User: A loop tyrosine beside a helical surface marks this site on a secreted protein/lipoprotein from Micromonospora. How does my 84-residue minibinder meet it?

Target: MNGEGAEAGADALAAYRNYVRTYVAASNKGDYNAKLDKFVADPALLTVRQDLLIKFQQGLVTKGQPASTPVVSKVDTTQRPFTAEVEDCFDTGKWDVVSKKTGKSVRTTGQATRYVVIAKAELFDDGQWRVREVSAQRERPC

Starting binder: MTKKQQRIKVAISLEIVEYIIKHIKEDPELSKKLITGFATFFQDKDLEDAFKDFKDLAKNFSTDQTEALKDVQKKLLKKYFELL

A model of the two together, with the target as the first chain:
Amino acid sequence: MNGEGAEAGADALAAYRNYVRTYVAASNKGDYNAKLDKFVADPALLTVRQDLLIKFQQGLVTKGQPASTPVVSKVDTTQRPFTAEVEDCFDTGKWDVVSKKTGKSVRTTGQATRYVVIAKAELFDDGQWRVREVSAQRERPC
Amino acid sequence: MTKKQQRIKVAISLEIVEYIIKHIKEDPELSKKLITGFATFFQDKDLEDAFKDFKDLAKNFSTDQTEALKDVQKKLLKKYFELL
């Protein structure tokens, strides 16, 4: 990866890490009105906002912190807008969905806790990289 | 929940429904996921009437459901104005 591609990859990776950090913080707080648009754009932003809203309505929050080990798998700086793909072994073993009322886990028995996440990021006109798509591939353990 | 919190909730729901209406033919997989999310997990008494239709839409998903989606949008908009 050349200098421009390496810089784009690093910036896309930073946007993904900031997306994870802010999403996890919002989810832990039950904050369905969290401002995530600095690091996330539609359509991923819509899915994150729906997820937070649903958790809030069901009296759910998350507890703990996931382990995130992202790498850049693809960078395309050959055309505008620049794009990048991030692959993450996303480990939710210490990040659980719990009832606010009881503190008890509502996680489905047998659900994979560590799985591949594919994220697609894009450089916006304001110079900010944002995650636009997130695909949790729960059938791909890591 | 305060009226302000309920208005924000309805506003977010309207934004998502508007996206689905606009993009259901171009991105049916995402649209179905969003419809299913509202139909399966959104259990709010204040919005139940609007989201009851989403259960049917999710069950019989079709990219030709724009009129039914617009009816849901009308119910959400009505609720939004009731909360002003």
């Amino acid at each position: 990866m050349n200098g421009e591609g390496a810089e784009a990859g690093a910036d896309a990776l930073a946007a993904y890490r900031n997306y994870v950090r802010t999403y996890v913080a919002a989810s832990n707080k039950g904050d369905y009105n969290a401002k995530l648009d600095k690091f996330v754009a539609d359509p991923a932003l819509l899915t994150v906002r729906q997820d937070l809203l649903i958790k809030f309505q069901q009296g759910l929050v998350t507890k703990g912190q996931p382990a995130s080990t992202p790498v850049v798998s693809k960078v395309d700086t050959t055309q505008r807008p620049f794009t990048a793909e991030v692959e993450d072994c996303f480990d939710t073993g210490k990040w659980d969905v719990v009832s606010k009322k009881t503190g008890k886990s509502v996680r489905t028995t047998g659900q994979a806790t560590r799985y591949v996440v594919i994220a697609k990021a894009e450089l916006f006109d304001d110079g900010q990289w944002r995650v636009r798509e997130v695909s949790a591939q729960r059938e791909r353990p890591c | 929940m305060t009226k302000k919190q309920q208005r924000i909730k309805v506003a977010i729901s309207l934004e998502i429904v508007e996206y689905i209406i606009k993009h259901i033919k171009e991105d049916p997989e995402l649209s179905k996921k969003l419809i299913t999310g509202f139909a399966t997990f959104f259990q709010d008494k204040d919005l139940e009437d609007a989201f009851k239709d989403f259960k049917d839409l999710a069950k019989n998903f079709s990219t030709d459901q724009t009129e039914a989606l617009k009816d849901v949008q009308k119910k959400l908009l009505k609720k939004y104005f009731e909360l002003l």

Expert: The binder's helix 1 runs from that tyrosine, target Y32, along the target's helical stretch from P43 to Q58, which binder helix 2 also covers. All structures and outcomes here are computed, not measured.

User: The first round is K9->M/G37->L. What happens?

Expert: Binder K9, in helix 1, rests on target L53 and hydrogen-bonds to Q57, while binder G37, in helix 2, grazes target Q50 and I54. The calculation strongly disfavors the pair. No reliable complex is predicted, so contacts cannot show which change is responsible.

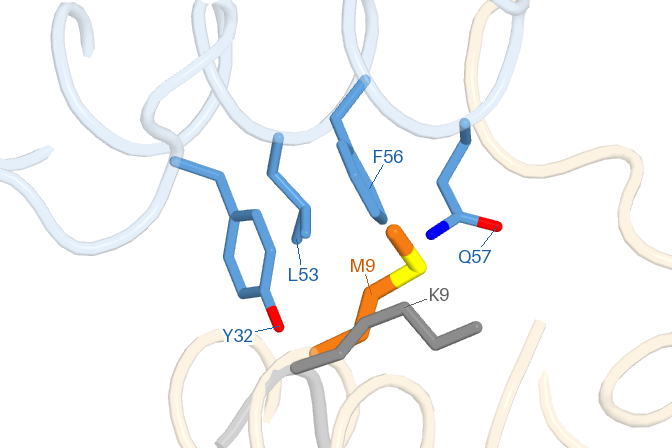
K9->M near target Y32, L53, F56 and Q57, with the old side chain gray, the new one orange and target residues blue. Only one of the repeated predictions is pictured each time, with dashes for its possible hydrogen bonds; the text goes by what most predictions agree on, which may be fewer bonds.

User: What about L34->I?

Expert: L34, in binder helix 2, lies against target T47 and Q50, with a backbone hydrogen bond to Q50. Isoleucine is heavily disfavored, leaving the binder's placement uncertain. It matches leucine in size but branches nearer the backbone, which may suit this helical position poorly.

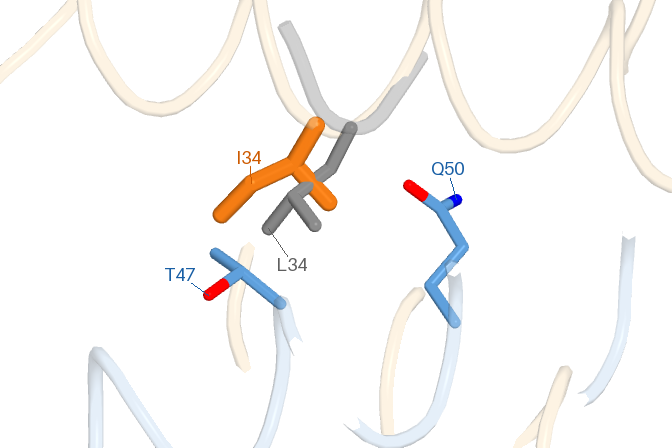
L34->I beside target T47 and Q50.

User: And Y19->S?

Expert: Binder Y19, in helix 1, covers target L46. Serine is disfavored by a wide margin and yields no dependable pose. It is probably too short to shield that leucine as the ring does.

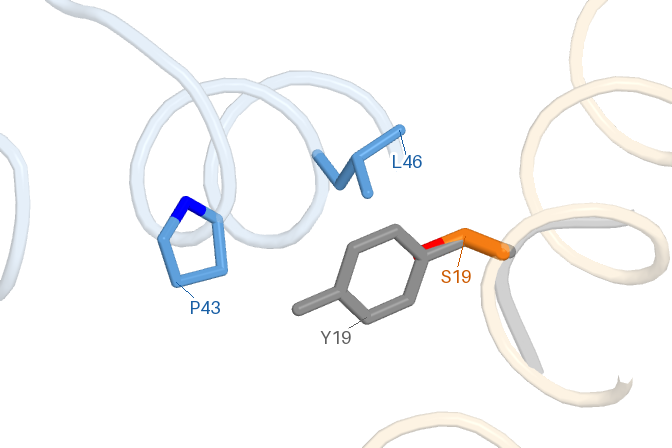
Y19->S with target P43 and L46.

User: How does L34->F fare?

Expert: This replaces the same leucine on target T47 and Q50. The calculation strongly favors it, and it becomes the parent, the design that further changes build on. F34 meets target L46 and T47 and keeps the backbone bond to Q50. Binder I16 also gains L46, while binder F41 trades target Q58 for L53, which binder F42 releases. The ring plausibly completes a hydrophobic cluster around L46.

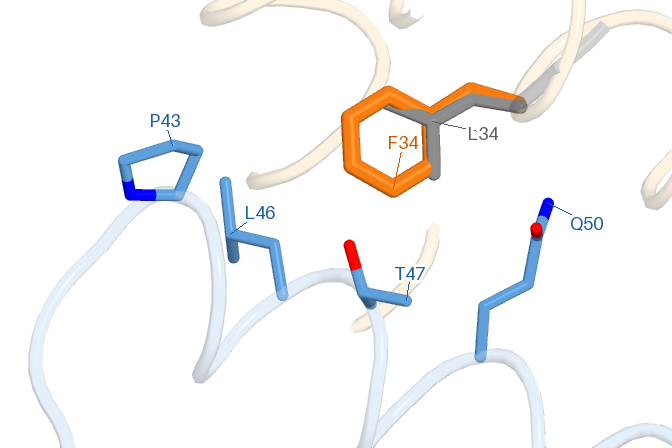
L34->F among target P43, L46, T47 and Q50.

User: What does K79->L/L84->A do?

Expert: Neither binder K79, in helix 4, nor the terminal L84 has a lasting target contact. The pair is neither favored nor disfavored, so the parent stays. The new residues also lie off the interface, which likely explains the indifference despite small contact shifts elsewhere.

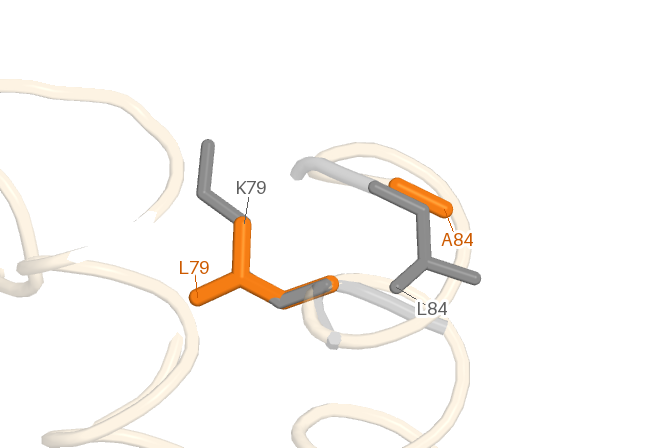
K79->L/L84->A, with no target residue near enough to draw.

User: Next is I16->S/D44->Y.

Expert: I16, in binder helix 1, sits against target L46 and Q50, and the binder's loop residue D44 brushes target Q57. This round is strongly disfavored, with no trustworthy pose. Serine may leave a gap over L46, though the tyrosine could also contribute.

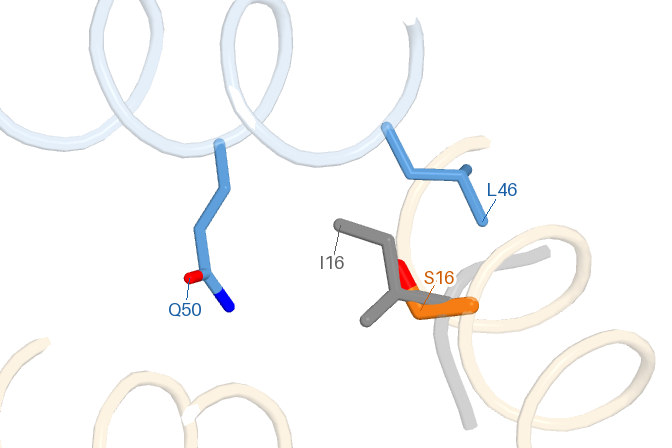
I16->S beside target L46 and Q50.

User: What comes of F38->L?

Expert: Binder F38, in helix 2, only skims target Q50. The calculation sharply disfavors leucine. L38 makes no stable target contact, the binder shifts, and its F41 loses target Q57. The ring may brace the binding helices, a role its slight target contact would not reveal.

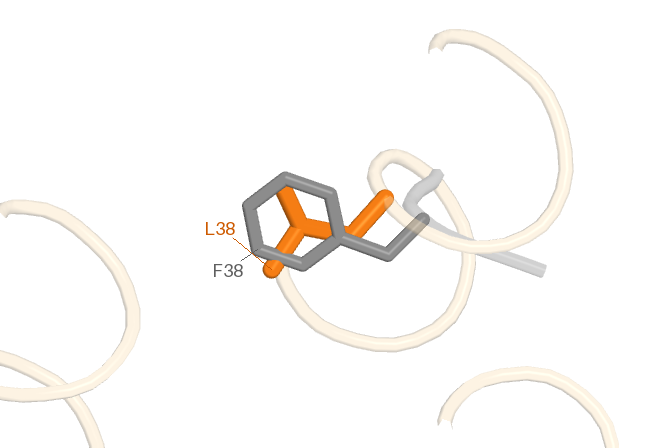
F38->L, with no target residue within drawing range.

User: How about I16->Y/G37->F?

Expert: In the parent, I16 contacts target L46 and Q50, and G37 lies just within reach of target Q50 and I54. Together the changes are heavily disfavored, and the binder finds no convincing position. Added rings could crowd the surface around Q50, but their effects cannot be separated.

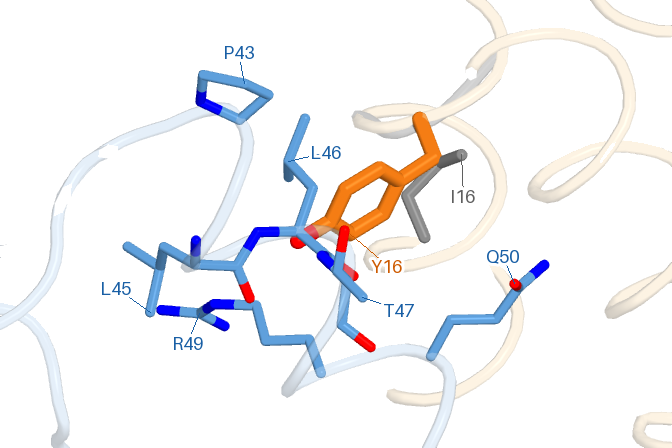
I16->Y with target P43, L45, L46, T47, R49 and Q50.

User: And L30->F?

Expert: Binder L30, in helix 2, leans on target P43. Phenylalanine is strongly disfavored here, and no reliable arrangement emerges. Perhaps this end of the interface lacks the room that the same substitution finds at binder position 34.

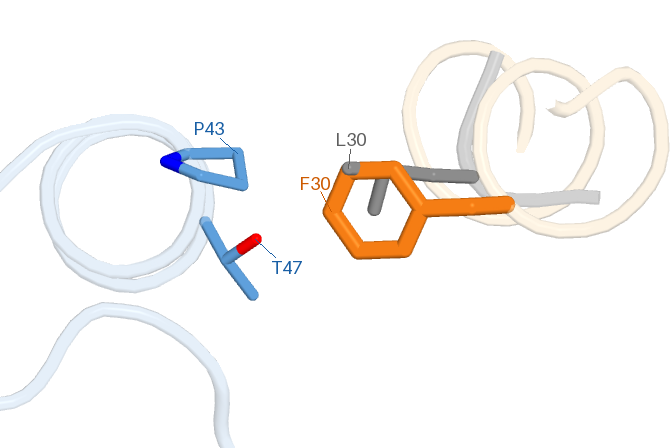
L30->F near target P43 and T47.

User: What does I16->W do alone?

Expert: It replaces the isoleucine lying on target L46 and Q50. The calculation disfavors it by a large margin and cannot place the binder with confidence. Since tryptophan is also hydrophobic, the position seems to require a particular size and shape.

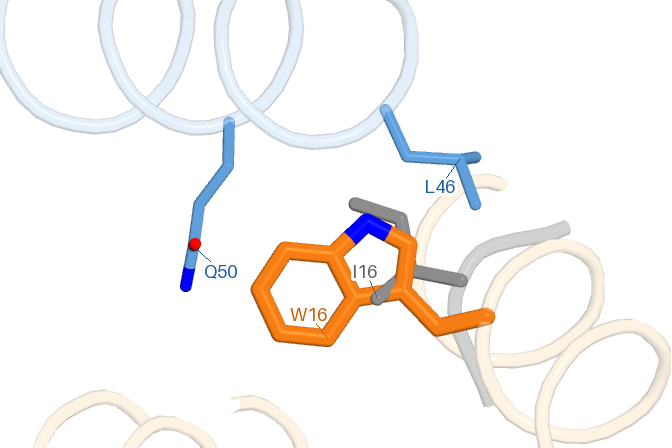
I16->W beside target L46 and Q50.

User: What about F34->T?

Expert: Binder F34 covers target L46 and T47 and bonds through the backbone to Q50. Threonine is strongly disfavored, giving no credible pose. Like isoleucine, it branches at the beta carbon, and it probably cannot fill the space that leucine or phenylalanine reaches.

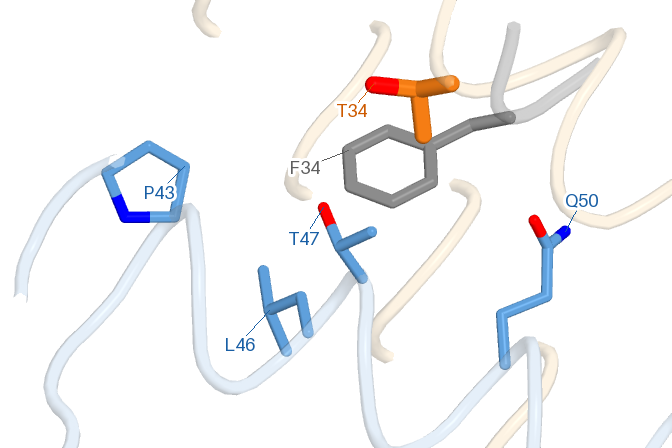
F34->T among target P43, L46, T47 and Q50.

User: And F34->H/T40->Q?

Expert: Besides the ring on target L46 and T47, this changes binder T40, a helix 2 residue at the fringe of target I54 and Q58. The pair is greatly disfavored, and the complex is uncertain. Histidine may be too polar for L46, although glutamine's share is unknown.

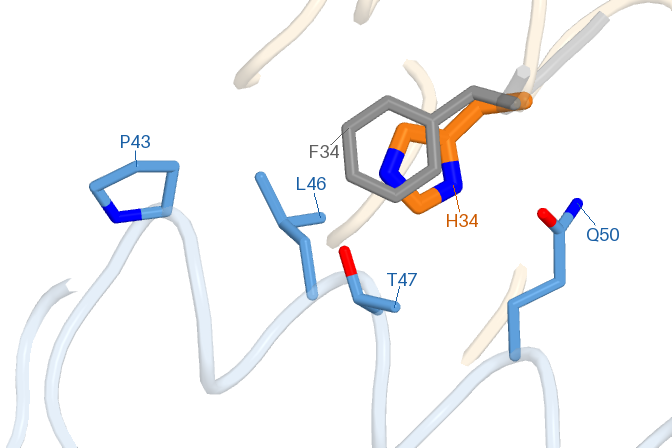
F34->H with target P43, L46, T47 and Q50.

User: How does K9->H compare with the parent?

Expert: Binder K9 touches target L53 and hydrogen-bonds to Q57. The calculation has no real preference, and lysine stays. H9 preserves both interactions and also lies against Q57, suggesting that lysine's positive charge is dispensable.

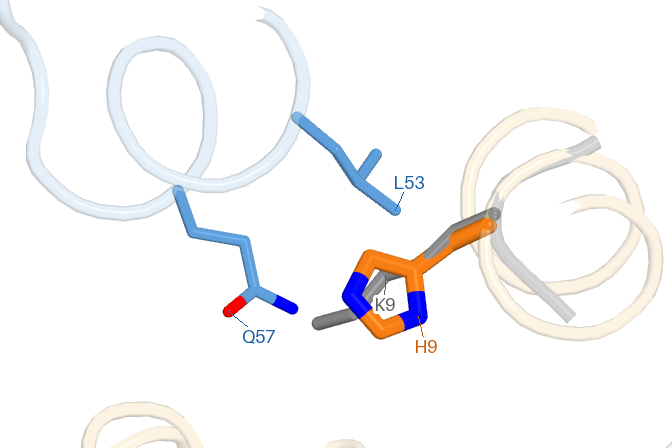
K9->H beside target L53 and Q57.

User: What happens with I16->R/Y19->K?

Expert: Both binder residues contact target L46, with I16 also on target Q50 and Y19 on target P43. This round is heavily disfavored and produces no dependable complex. Burying positive charges against leucine and proline is probably costly, though neither change is isolated.

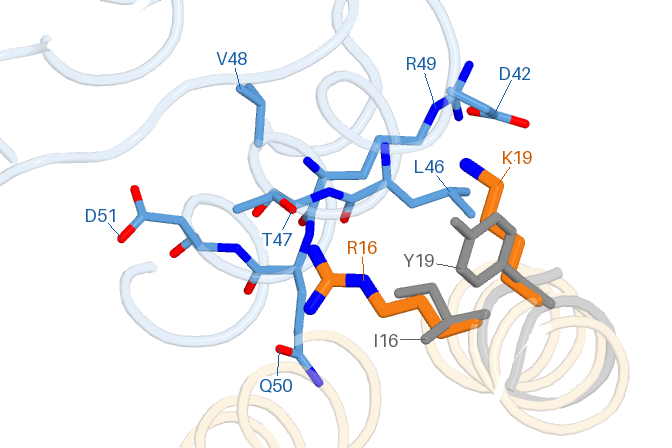
I16->R/Y19->K near target D42, L46, T47, R49 and Q50.

User: And Q5->S/F41->L?

Expert: Q5, in binder helix 1, rests on target Y32, while F41, in binder helix 2, spans target L53, I54 and Q57. The calculation strongly disfavors the combination. Neither new residue holds a target contact, and the binder moves, its M1 losing target F56, its K9 the bond to Q57, and its I12 target R49. Shortening both side chains may loosen this end of the interface.

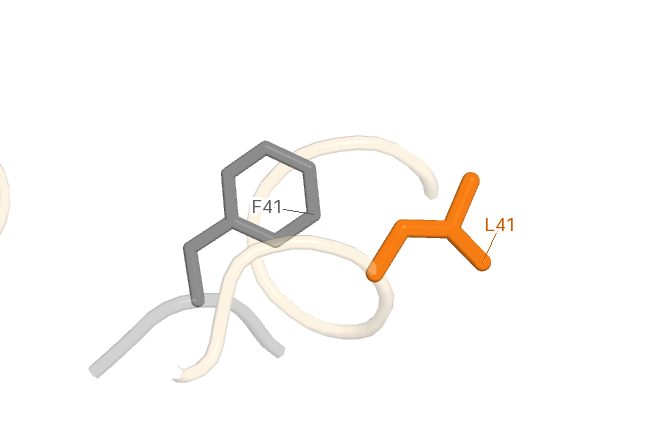
F41->L, with no target residue close enough to show.

User: What about F41->I/F42->A?

Expert: Binder F41 lies across target L53, I54 and Q57, while its neighbor F42 has no persistent target contact in the parent. The pair is favored and becomes the new parent. I41 keeps the same partners, and A42 stays off the target. Binder F38 settles onto target Q50, and binder I12 swaps target L53 for Y32. Removing an unused ring may let helix 2 seat better, but either change could be responsible.

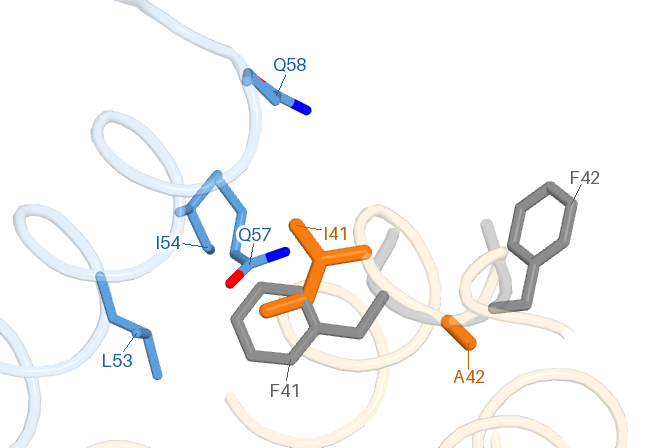
F41->I/F42->A with target L53, I54, Q57 and Q58.

User: Next is I12->F/I41->Y.

Expert: Binder I12, in helix 1, now touches target Y32, and binder I41 meets target L53, I54 and Q57. These changes are strongly disfavored, with no reliable placement. A ring has already fitted at 41, so the added hydroxyl or the extra bulk at 12 may be the obstacle.

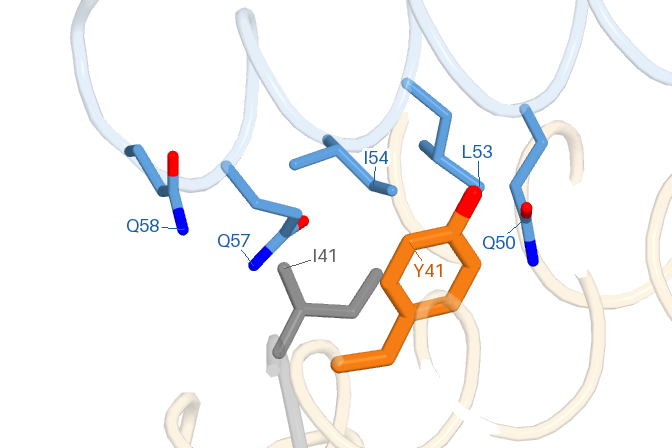
I41->Y near target Q50, L53, I54, Q57 and Q58.

User: How does K9->I/I41->F fare?

Expert: In this parent, K9 lies along target L53 and Q57, and I41 contacts those and I54. The calculation favors the pair, and both changes carry forward. I9 meets target L53 and F56, while the restored F41 keeps that position's partners. Binder I12 returns from target Y32 to L53, and binder D44 hydrogen-bonds to target Q57. A nonpolar side chain plausibly suits L53 and F56, though I9 cannot be credited separately.

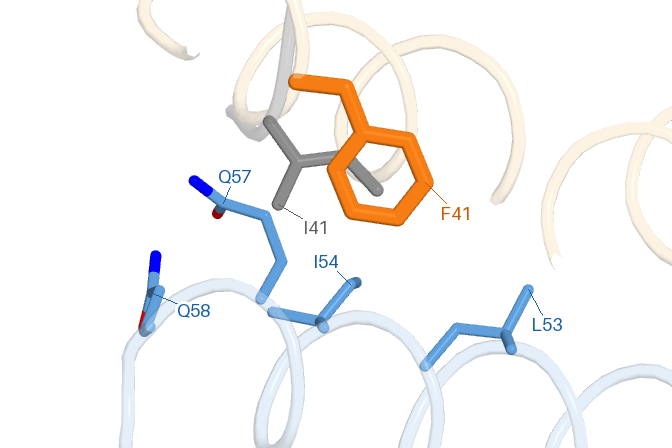
I41->F with target L53, I54, Q57 and Q58.

User: And I16->Q/F34->M?

Expert: Binder I16 and F34 share target L46 and Q50, with F34 also on T47. This round is disfavored, though less severely than the other losses, and the parent stands. Q16 touches L46 and hydrogen-bonds to its backbone, and M34 retains the ring's partners. However, binder I9 loses target L53, Y19 loses P43, and D44 loses its bond to Q57. The more flexible side chains may preserve local contacts while seating the helices less well.

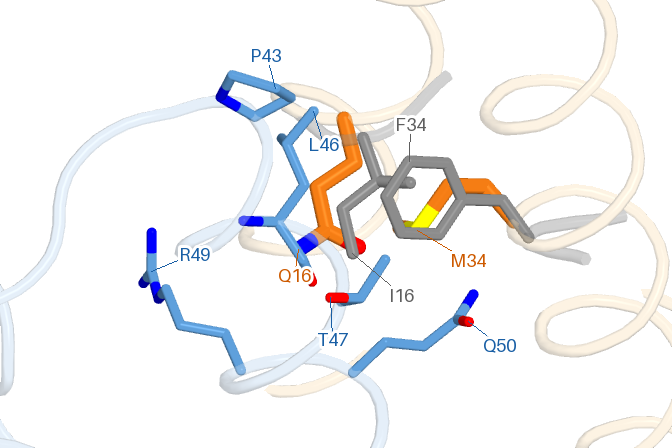
I16->Q/F34->M among target P43, L46, T47, R49 and Q50.

User: Which design ranks highest overall?

Expert: The one differing from the start by K9->I/L34->F/F42->A. The calculation strongly favors it over the start, and its interface is confidently predicted.

Its sequence: MTKKQQRIIVAISLEIVEYIIKHIKEDPELSKKFITGFATFAQDKDLEDAFKDFKDLAKNFSTDQTEALKDVQKKLLKKYFELL

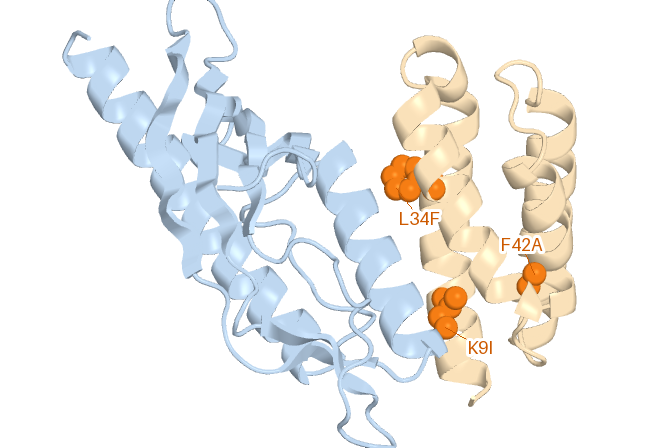
The whole complex, with the target pale blue, the binder pale orange and the side chains that differ from the start as orange spheres.

User: What does this target want from a binder?

Expert: The predictions favor closely fitted hydrophobic cover over target P43, L46, T47 and Q50. On the binder, that means phenylalanine at 34, isoleucine at 16, tyrosine at 19 and leucine at 30, supported by the ring of F38. L34->F is the one gain traced to a single change.

Around target L53, I54, F56 and Q57, they favor designs with phenylalanine or isoleucine at binder position 41. Position 9 accepts lysine or histidine, with isoleucine in the top design, and 42 can be as small as alanine. That design also sets binder Q5 and I8 against target Y32 and binder I12 against target R49 and L53. Binder E15 forms a salt bridge with R49, and binder D44 a hydrogen bond with Q57, though neither link is tested alone.

The predictions argue against beta-branched residues at binder position 34, oversized rings at 16 or 30, and trimming the rings at 19 or 38. On the weaker evidence of paired changes, they also disfavor polar or charged residues at 16 and bulk in place of G37.